A binder for this site on a DinB family protein from Actinomycetes faces a chemically mixed surface, where aromatic and aliphatic side chains lie close to charged and polar ones. It has to cover the nonpolar patches without leaving their polar neighbors stripped of water and unpaired. All structures and binding outcomes here are computed, and none is measured.

Target sequence: MTIGQAGERDLLEEMVDIQRDQISGILEGLDDDEARRKLVPSLTTPMGLVKHATFVEKVWFHSRVANVSRKELGLPDTVDESFVLDAEDTVESVRAAHLDACTRSREIAAAHELDEEYPWHGKSVTLRFVYVHMIQELARHAGHGDILVEQIQAARTA

Starting minibinder, 76 residues: GPEMTEAEADRVFEEFRRAARRAVREAEAAGGPTEDELGDIVNQYIDAFERFAKENGYEISSPYYTAMLLRMVALI

Structure prediction before any mutation:
Amino acid sequence: MTIGQAGERDLLEEMVDIQRDQISGILEGLDDDEARRKLVPSLTTPMGLVKHATFVEKVWFHSRVANVSRKELGLPDTVDESFVLDAEDTVESVRAAHLDACTRSREIAAAHELDEEYPWHGKSVTLRFVYVHMIQELARHAGHGDILVEQIQAARTA
Amino acid sequence: GPEMTEAEADRVFEEFRRAARRAVREAEAAGGPTEDELGDIVNQYIDAFERFAKENGYEISSPYYTAMLLRMVALI
Repeated sequence: MTIGQAGERDLLEEMVDIQRDQISGILEGLDDDEARRKLVPSLTTPMGLVKHATFVEKVWFHSRVANVSRKELGLPDTVDESFVLDAEDTVESVRAAHLDACTRSREIAAAHELDEEYPWHGKSVTLRFVYVHMIQELARHAGHGDILVEQIQAARTA
Repeated sequence: GPEMTEAEADRVFEEFRRAARRAVREAEAAGGPTEDELGDIVNQYIDAFERFAKENGYEISSPYYTAMLLRMVALI
């Protein structure tokens, strides 16, 4: 194994961790009412984005890489359901669940090599693919969160 | 006929990706598809493109396959 391959893993881990931080940061400084605010016609809210990020961690790392069924993990069937807020959800609880899921994802990934393959709809994907997809997915949603937070902050000063 | 170039493959792939996007949107409009069902839809278009590429002499490289999967999975 060359130094370049060791550098690749470090880069992928750093990049996904940057996005995990950006996702968690969506809720920083928001109260529960602000985090639940519906500012667009879709189910997307600041709190929903972080709940969805937790769901994506569980689908790709906890389920696919660790080979645990989605049913065992208690995951909702649909993407829309992953954005749904429960009455008991708070900024604190949603951030904590996300951080816990990320910690578990790191533990799972540490036991696997970048070239290891996992089934995806009769095809295979590598752990490298999972990292790149996670970076792409989380960066897009962090951007959505940035816009929602901007609107919330503007409403405070209007 | 002549072998498909990578540039031609890219153009054709985008047609398959646009069709996949429409199918995903239709499924969502019809009501609450599971994440697994969306994966199945997207995979059908991946399979179709792979067959078309093979029939037209384009061998999909490992980097191309990865980029193709990233673009298709992003529709979900």

The starting design serves as the current lead until another outranks it. Replacements are always in the binder, and its contacts are with residues of the target.

The first design carries Thr34→Tyr/Ala74→His. Loop residue Thr34 rests against target Asp77, while Ala74, in the binder's third helix, grazes target Gln136. The design ranks lower and is set aside. It has no reliable modelled pose, so either larger ring could be at fault.

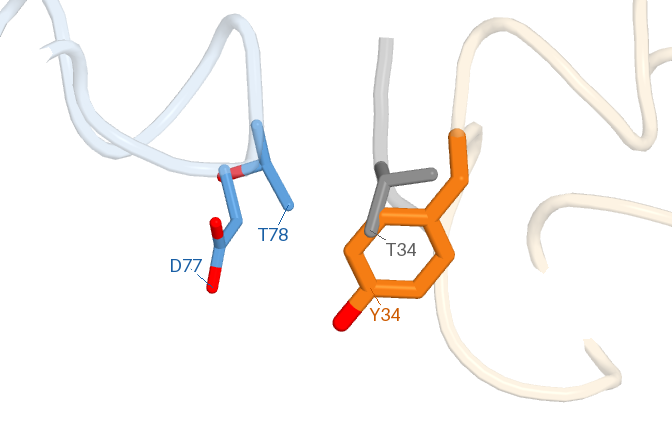
Thr34→Tyr beside target Asp77 and Thr78, with the old side chain gray, the new one orange and target residues blue. These views use one predicted model apiece and draw its polar contacts as dashes; some don't hold up in repeat predictions, and the text doesn't count them.

Tyr65→Trp/Ile76→Lys alters two peripheral residues: Tyr65, in the third helix, brushes target Lys123 and Ser124, and the terminal Ile76 brushes Val79 and Trp120. Predicted binding is essentially unchanged, and the lead stays. The pose is uncertain, though the result suggests that these light contacts contribute little.

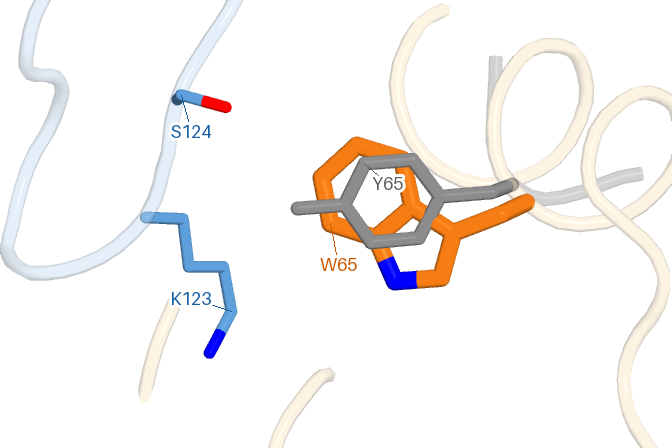
Tyr65→Trp near target Lys123 and Ser124.

In Asp40→Tyr/Leu69→Gln/Ile76→His, the second helix's Asp40 starts out hydrogen-bonded to target His121, the third helix's Leu69 lies against Phe129, and Ile76 is marginal. The combination is computed to be unfavorable and is dropped. No dependable geometry emerges, but disturbing the hydrogen bond or offering a polar amide to an aromatic ring could each be costly.

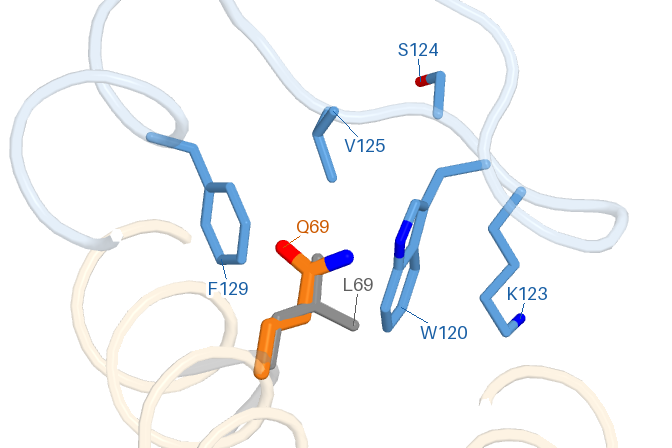
Leu69→Gln among target Trp120, Lys123, Ser124, Val125 and Phe129.

Thr34→His/Ile46→Ser/Leu70→Phe changes the neighbor of target Asp77, a second-helix isoleucine touching Trp120 and Lys123, and a third-helix leucine seated against Phe129, Val132 and His133. This design is expected to be a weaker binder and is not kept. Its placement is unresolved; one plausible cost is that serine covers far less nonpolar surface than isoleucine.

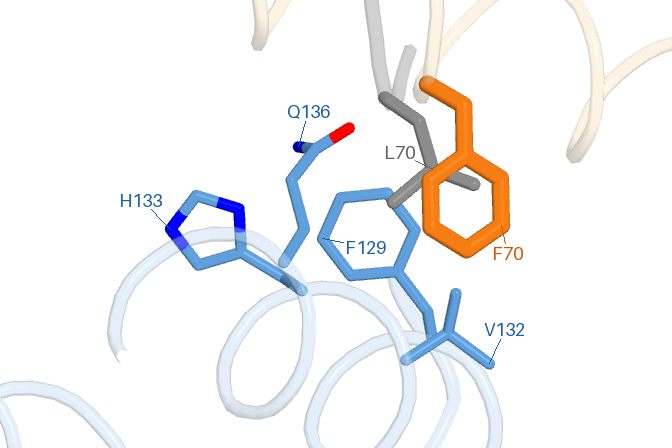
Leu70→Phe, superimposed on the earlier design's pose, with target Phe129, Val132, His133 and Gln136.

Next comes Pro33→Met/Glu50→Met/Leu69→Tyr. Loop residue Pro33 skims target Thr78, Glu50 in the second helix forms a salt bridge with Lys123, and Leu69 meets Phe129. The set is predicted to diminish binding and is discarded. Methionine cannot supply the salt bridge, although with no trustworthy pose the other replacements remain equally suspect.

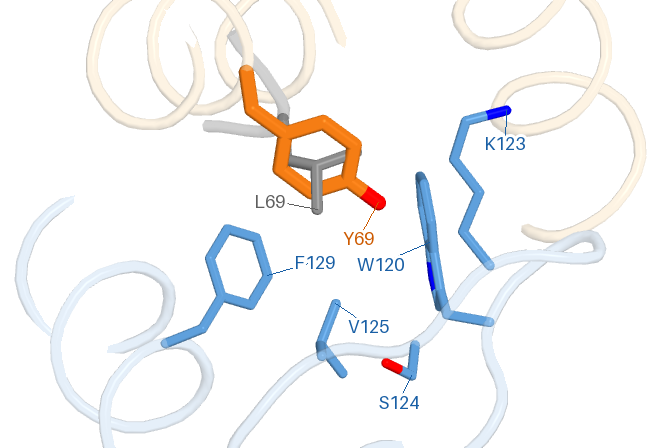
Leu69→Tyr with target Trp120, Lys123, Val125 and Phe129.

Leu70→Phe/Val73→Ala acts on adjacent turns of the third helix. Leu70 contacts target Phe129, Val132 and His133, and Val73 sits among Trp60, Trp120, Phe129 and His133. The design ranks about level with the lead, which is retained. Phe70 keeps Phe129 and Val132, while Ala73 reaches only Trp120. Elsewhere, binder Asp40 loses its hydrogen bond to target His121, Asn43 its packing with His121, and Ile46 its contact with Trp120. These losses do not explain the level result, though the larger ring may offset the smaller alanine.

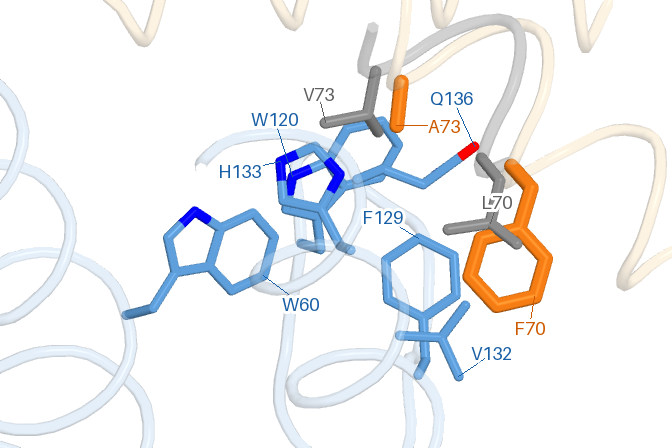
Leu70→Phe/Val73→Ala facing target Trp60, Trp120, Phe129, Val132 and His133.

Pro33→Asp/Ile76→Val involves only glancing contacts, the proline's with target Thr78 and the isoleucine's with Val79 and Trp120. It is expected to reduce affinity and goes no further. The pose is ill-defined, but the aspartate might loosen the loop or be repelled by nearby target Asp80.

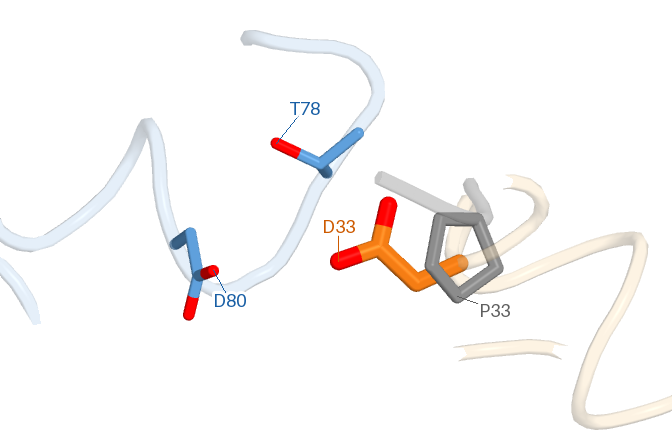
Pro33→Asp near target Thr78 and Asp80.

In Glu28→Arg/Thr66→Asp/Leu69→Pro, the first helix's Glu28 has no persistent target contact, whereas Thr66 lightly touches Phe129 and Leu69 leans on it. The design ranks below the lead and is abandoned. No firm pose is obtained. Proline within the third helix removes a backbone hydrogen-bond donor and could distort it, while aspartate is a poor partner for a phenyl ring.

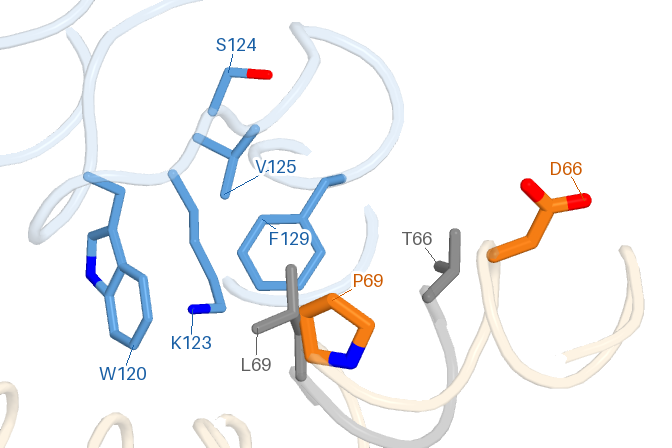
Leu69→Pro/Thr66→Asp with target Trp120, Val125 and Phe129.

Asn43→Trp/Tyr65→Asp/Leu69→Trp replaces a second-helix asparagine that touches target His121 and hydrogen-bonds to its backbone, along with the tyrosine near Lys123 and Ser124 and the leucine on Phe129. These replacements are computed to be unfavorable and are not adopted. The complex cannot be modelled with confidence, but the indoles may simply be too bulky.

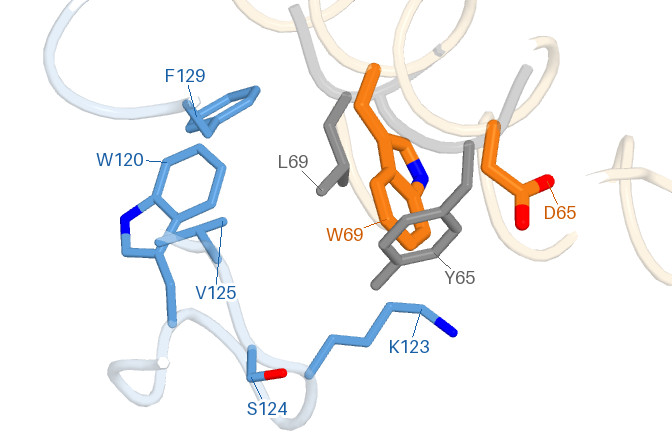
Leu69→Trp/Tyr65→Asp with target Trp120, Lys123, Ser124 and Phe129.

With Asp47→Glu/Leu70→Asp, the residues concerned are a second-helix aspartate salt-bridged to target Lys123 and the leucine on Phe129, Val132 and His133. A weaker binder is expected, so the lead stands. The pose is again uncertain. Glutamate preserves the charge at 47, which makes a carboxylate on the largely nonpolar patch at 70 the likelier liability.

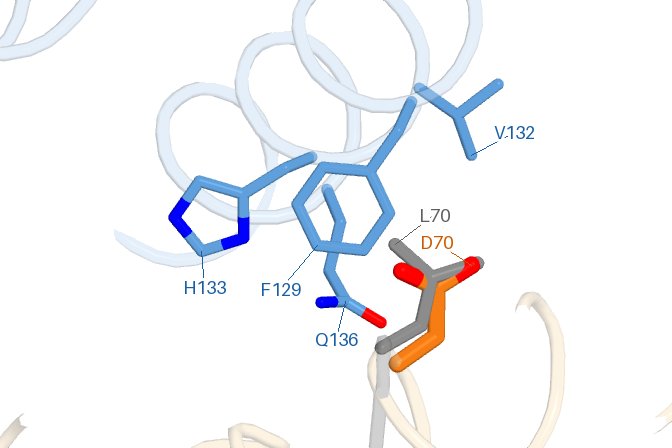
Leu70→Asp, overlaid on the earlier design's pose, with target Phe129, Val132, His133 and Gln136.

Thr34→Ser/Glu35→Leu/Asn43→Asp changes the neighbors of target Asp77 and His121, together with Glu35 at the start of the second helix. That glutamate forms a salt bridge with target Arg70, touches Val79 and shares a backbone hydrogen bond with Asp77. The design ranks far higher and becomes the current lead. Ser34 still meets Asp77, and Leu35 keeps the backbone bond while lying against Val59 and Arg70. Binder Asp36 takes over the salt bridge to Arg70. Asp43 touches His121 and pairs with Lys123, as binder Glu50 loses that lysine and Ile46 loses Trp120. The gain may come from adding nonpolar contact while keeping the arginine paired, but no replacement is tested alone.

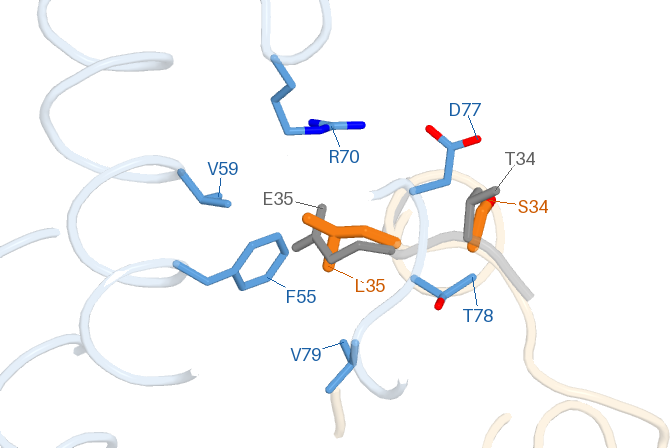
Glu35→Leu/Thr34→Ser with target Phe55, Val59, Arg70, Asp77 and Val79.

On this new background, Arg22→Glu/Gly32→Asn/Asp43→Ala alters a first-helix arginine with no steady target contact, a loop glycine grazing target Thr78, and the aspartate engaging His121 and Lys123. The set is predicted to boost binding and is carried forward. Glu22 stays out of the interface, Asn32 settles against Thr78, and Ala43 only brushes Trp120, His121 and Lys123. Binder Glu50 regains its salt bridge to Lys123, while Val42 loses target Trp120 and Val73 loses Trp60. The charge at 43 thus seems dispensable, perhaps because Glu50 can serve the lysine.

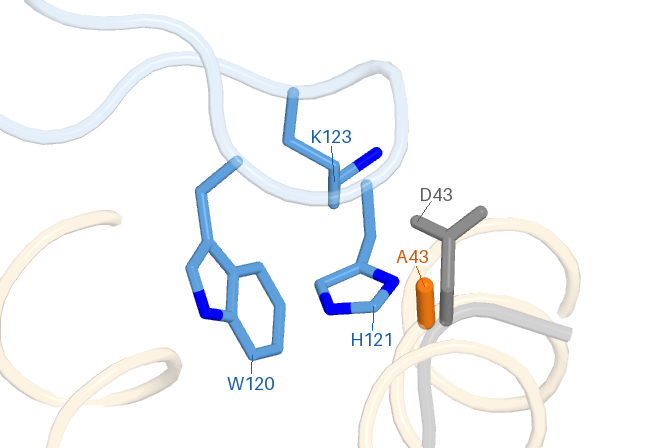
Asp43→Ala beside target Trp120, His121 and Lys123.

Gly39→Glu/Asp47→Ser lies wholly in the second helix, where Gly39 makes faint contact with target Trp120 and His121, and Asp47 pairs with Lys123. The pair is expected to enhance affinity, and this design takes the lead. Glu39 lies along Trp120 and His121, hydrogen-bonds to the histidine and forms a salt bridge with Arg70. Ser47 holds Lys123 through a hydrogen bond. Binder Leu35 gains target Phe55 and Ala43 closes on Trp120 and His121, though Asp40 loses a backbone hydrogen bond to His121. Glutamate plausibly fills space that glycine leaves empty, and it also suits a helix better.

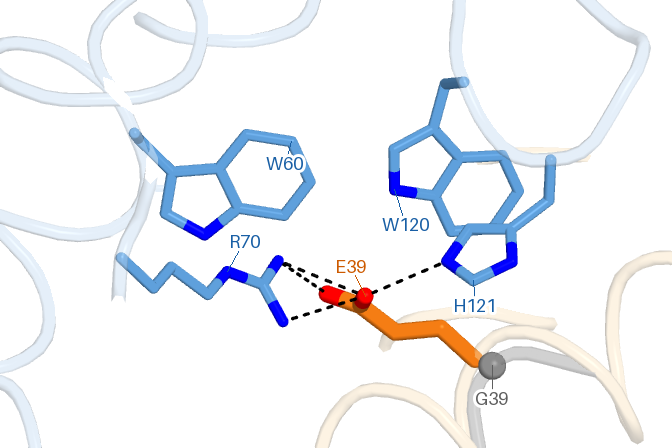
Gly39→Glu among target Trp60, Arg70, Trp120 and His121.

Asn32→Tyr/Ala43→Leu/Val73→Leu enlarges three side chains: Asn32 against target Thr78, Ala43 against Trp120 and His121, and Val73 against Trp120, Phe129 and His133. The design is expected to be a much weaker binder and is rejected. Although it lacks a reliable pose, crowding around Trp120 is a reasonable guess, and would fit the earlier result with tryptophan at 43.

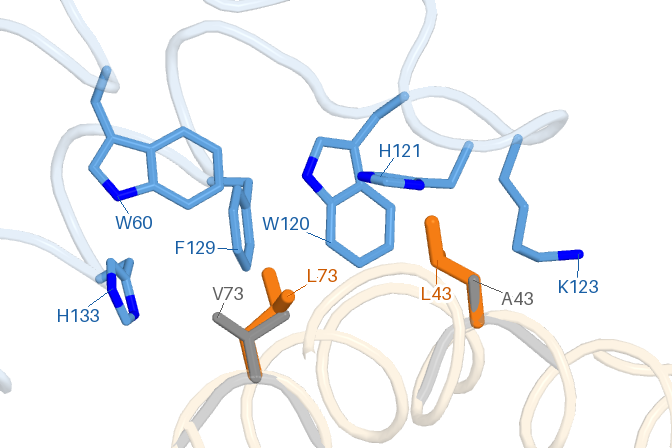
Val73→Leu/Ala43→Leu, placed on the earlier design's pose, with target Trp60, Trp120, His121, Phe129 and His133.

Thr66→Ala/Val73→Leu combines the same replacement of the valine on target Trp120, Phe129 and His133 with that of a threonine that now has no lasting contact. It ranks lower, leaving the lead in place. Leu73 keeps the valine's partners and adds Trp60, and Ala66 grazes Phe129. The contacts do not account for the decline; leucine may fit with some strain, but the loss of threonine could also matter.

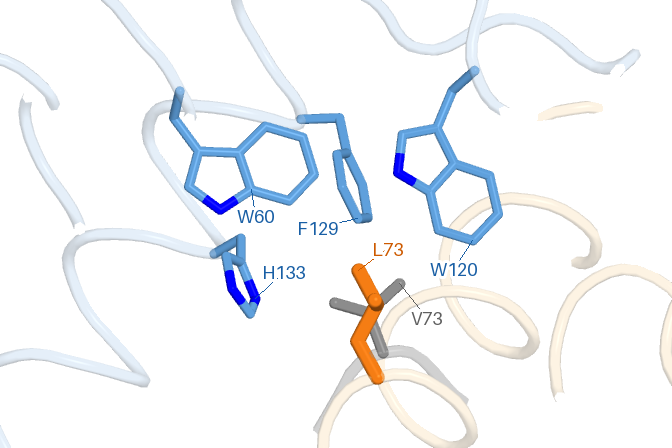
Val73→Leu among target Trp60, Trp120, Phe129 and His133.

In Arg25→Glu/Ala74→Pro, the first helix's Arg25 has no stable target partner, and Ala74, near the end of the third helix, just reaches target Gln136. The pair is computed to be favorable and is kept. Glu25 makes no steady contact either, but Pro74 rests against His133, and binder Leu70 gains a backbone hydrogen bond to Gln136. Proline may be tolerated here because little helix follows it, although the charge reversal at 25 could also contribute.

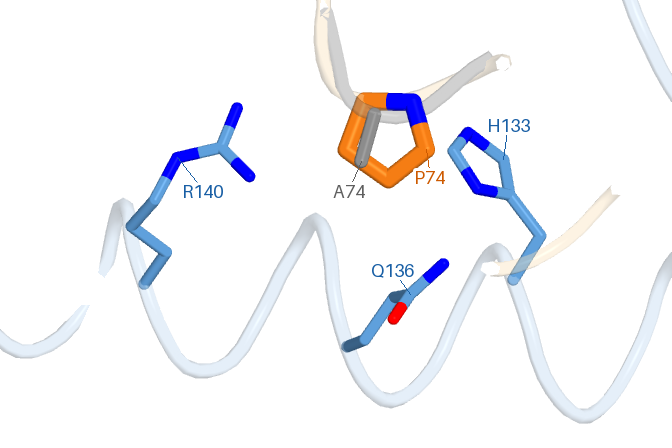
Ala74→Pro beside target His133, Gln136 and Arg140.

This design is the best overall, ranking far above the start with a confidently predicted interface. It carries Arg22→Glu/Arg25→Glu/Gly32→Asn/Thr34→Ser/Glu35→Leu/Gly39→Glu/Asn43→Ala/Asp47→Ser/Ala74→Pro.

Final sequence: GPEMTEAEADRVFEEFRRAAREAVEEAEAAGNPSLDELEDIVAQYISAFERFAKENGYEISSPYYTAMLLRMVPLI

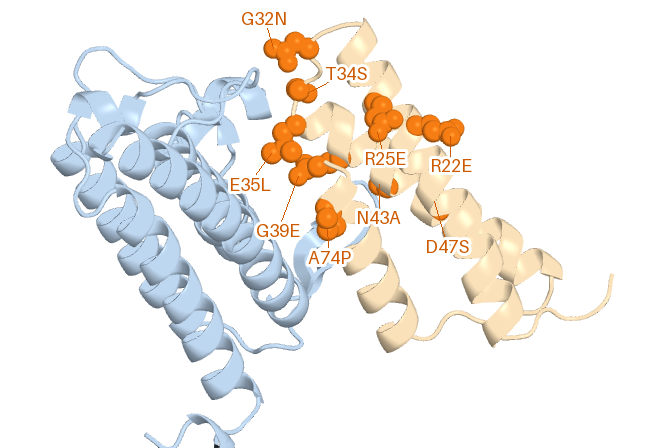
The whole final complex, with the target pale blue, the binder pale orange and side chains that differ from the start as orange spheres.

For this target, the predictions favor an interface carried by the binder's second and third helices. Binder position 35 suits a leucine that covers target Phe55, Val59, Arg70 and Val79 while its backbone bonds to Asp77, with a small serine before it. Position 39 suits a glutamate long enough to span Trp120, His121 and Arg70, and position 43 a compact residue such as alanine. Target Lys123 is served by binder Glu50 and Ser47, flanked by Ile46 and Tyr65. On the third helix, the predictions favor aliphatic Leu69, Leu70 and Val73 across the patch of target Trp120, Val125, Phe129, Val132 and His133, with Pro74 at its edge.

They disfavor bulky side chains at 43, aromatic rings at 34, leucine at 73, a carboxylate at 70, and polar, aromatic or proline residues at 69. Since every replacement is tested in combination, these preferences for individual positions remain inferences.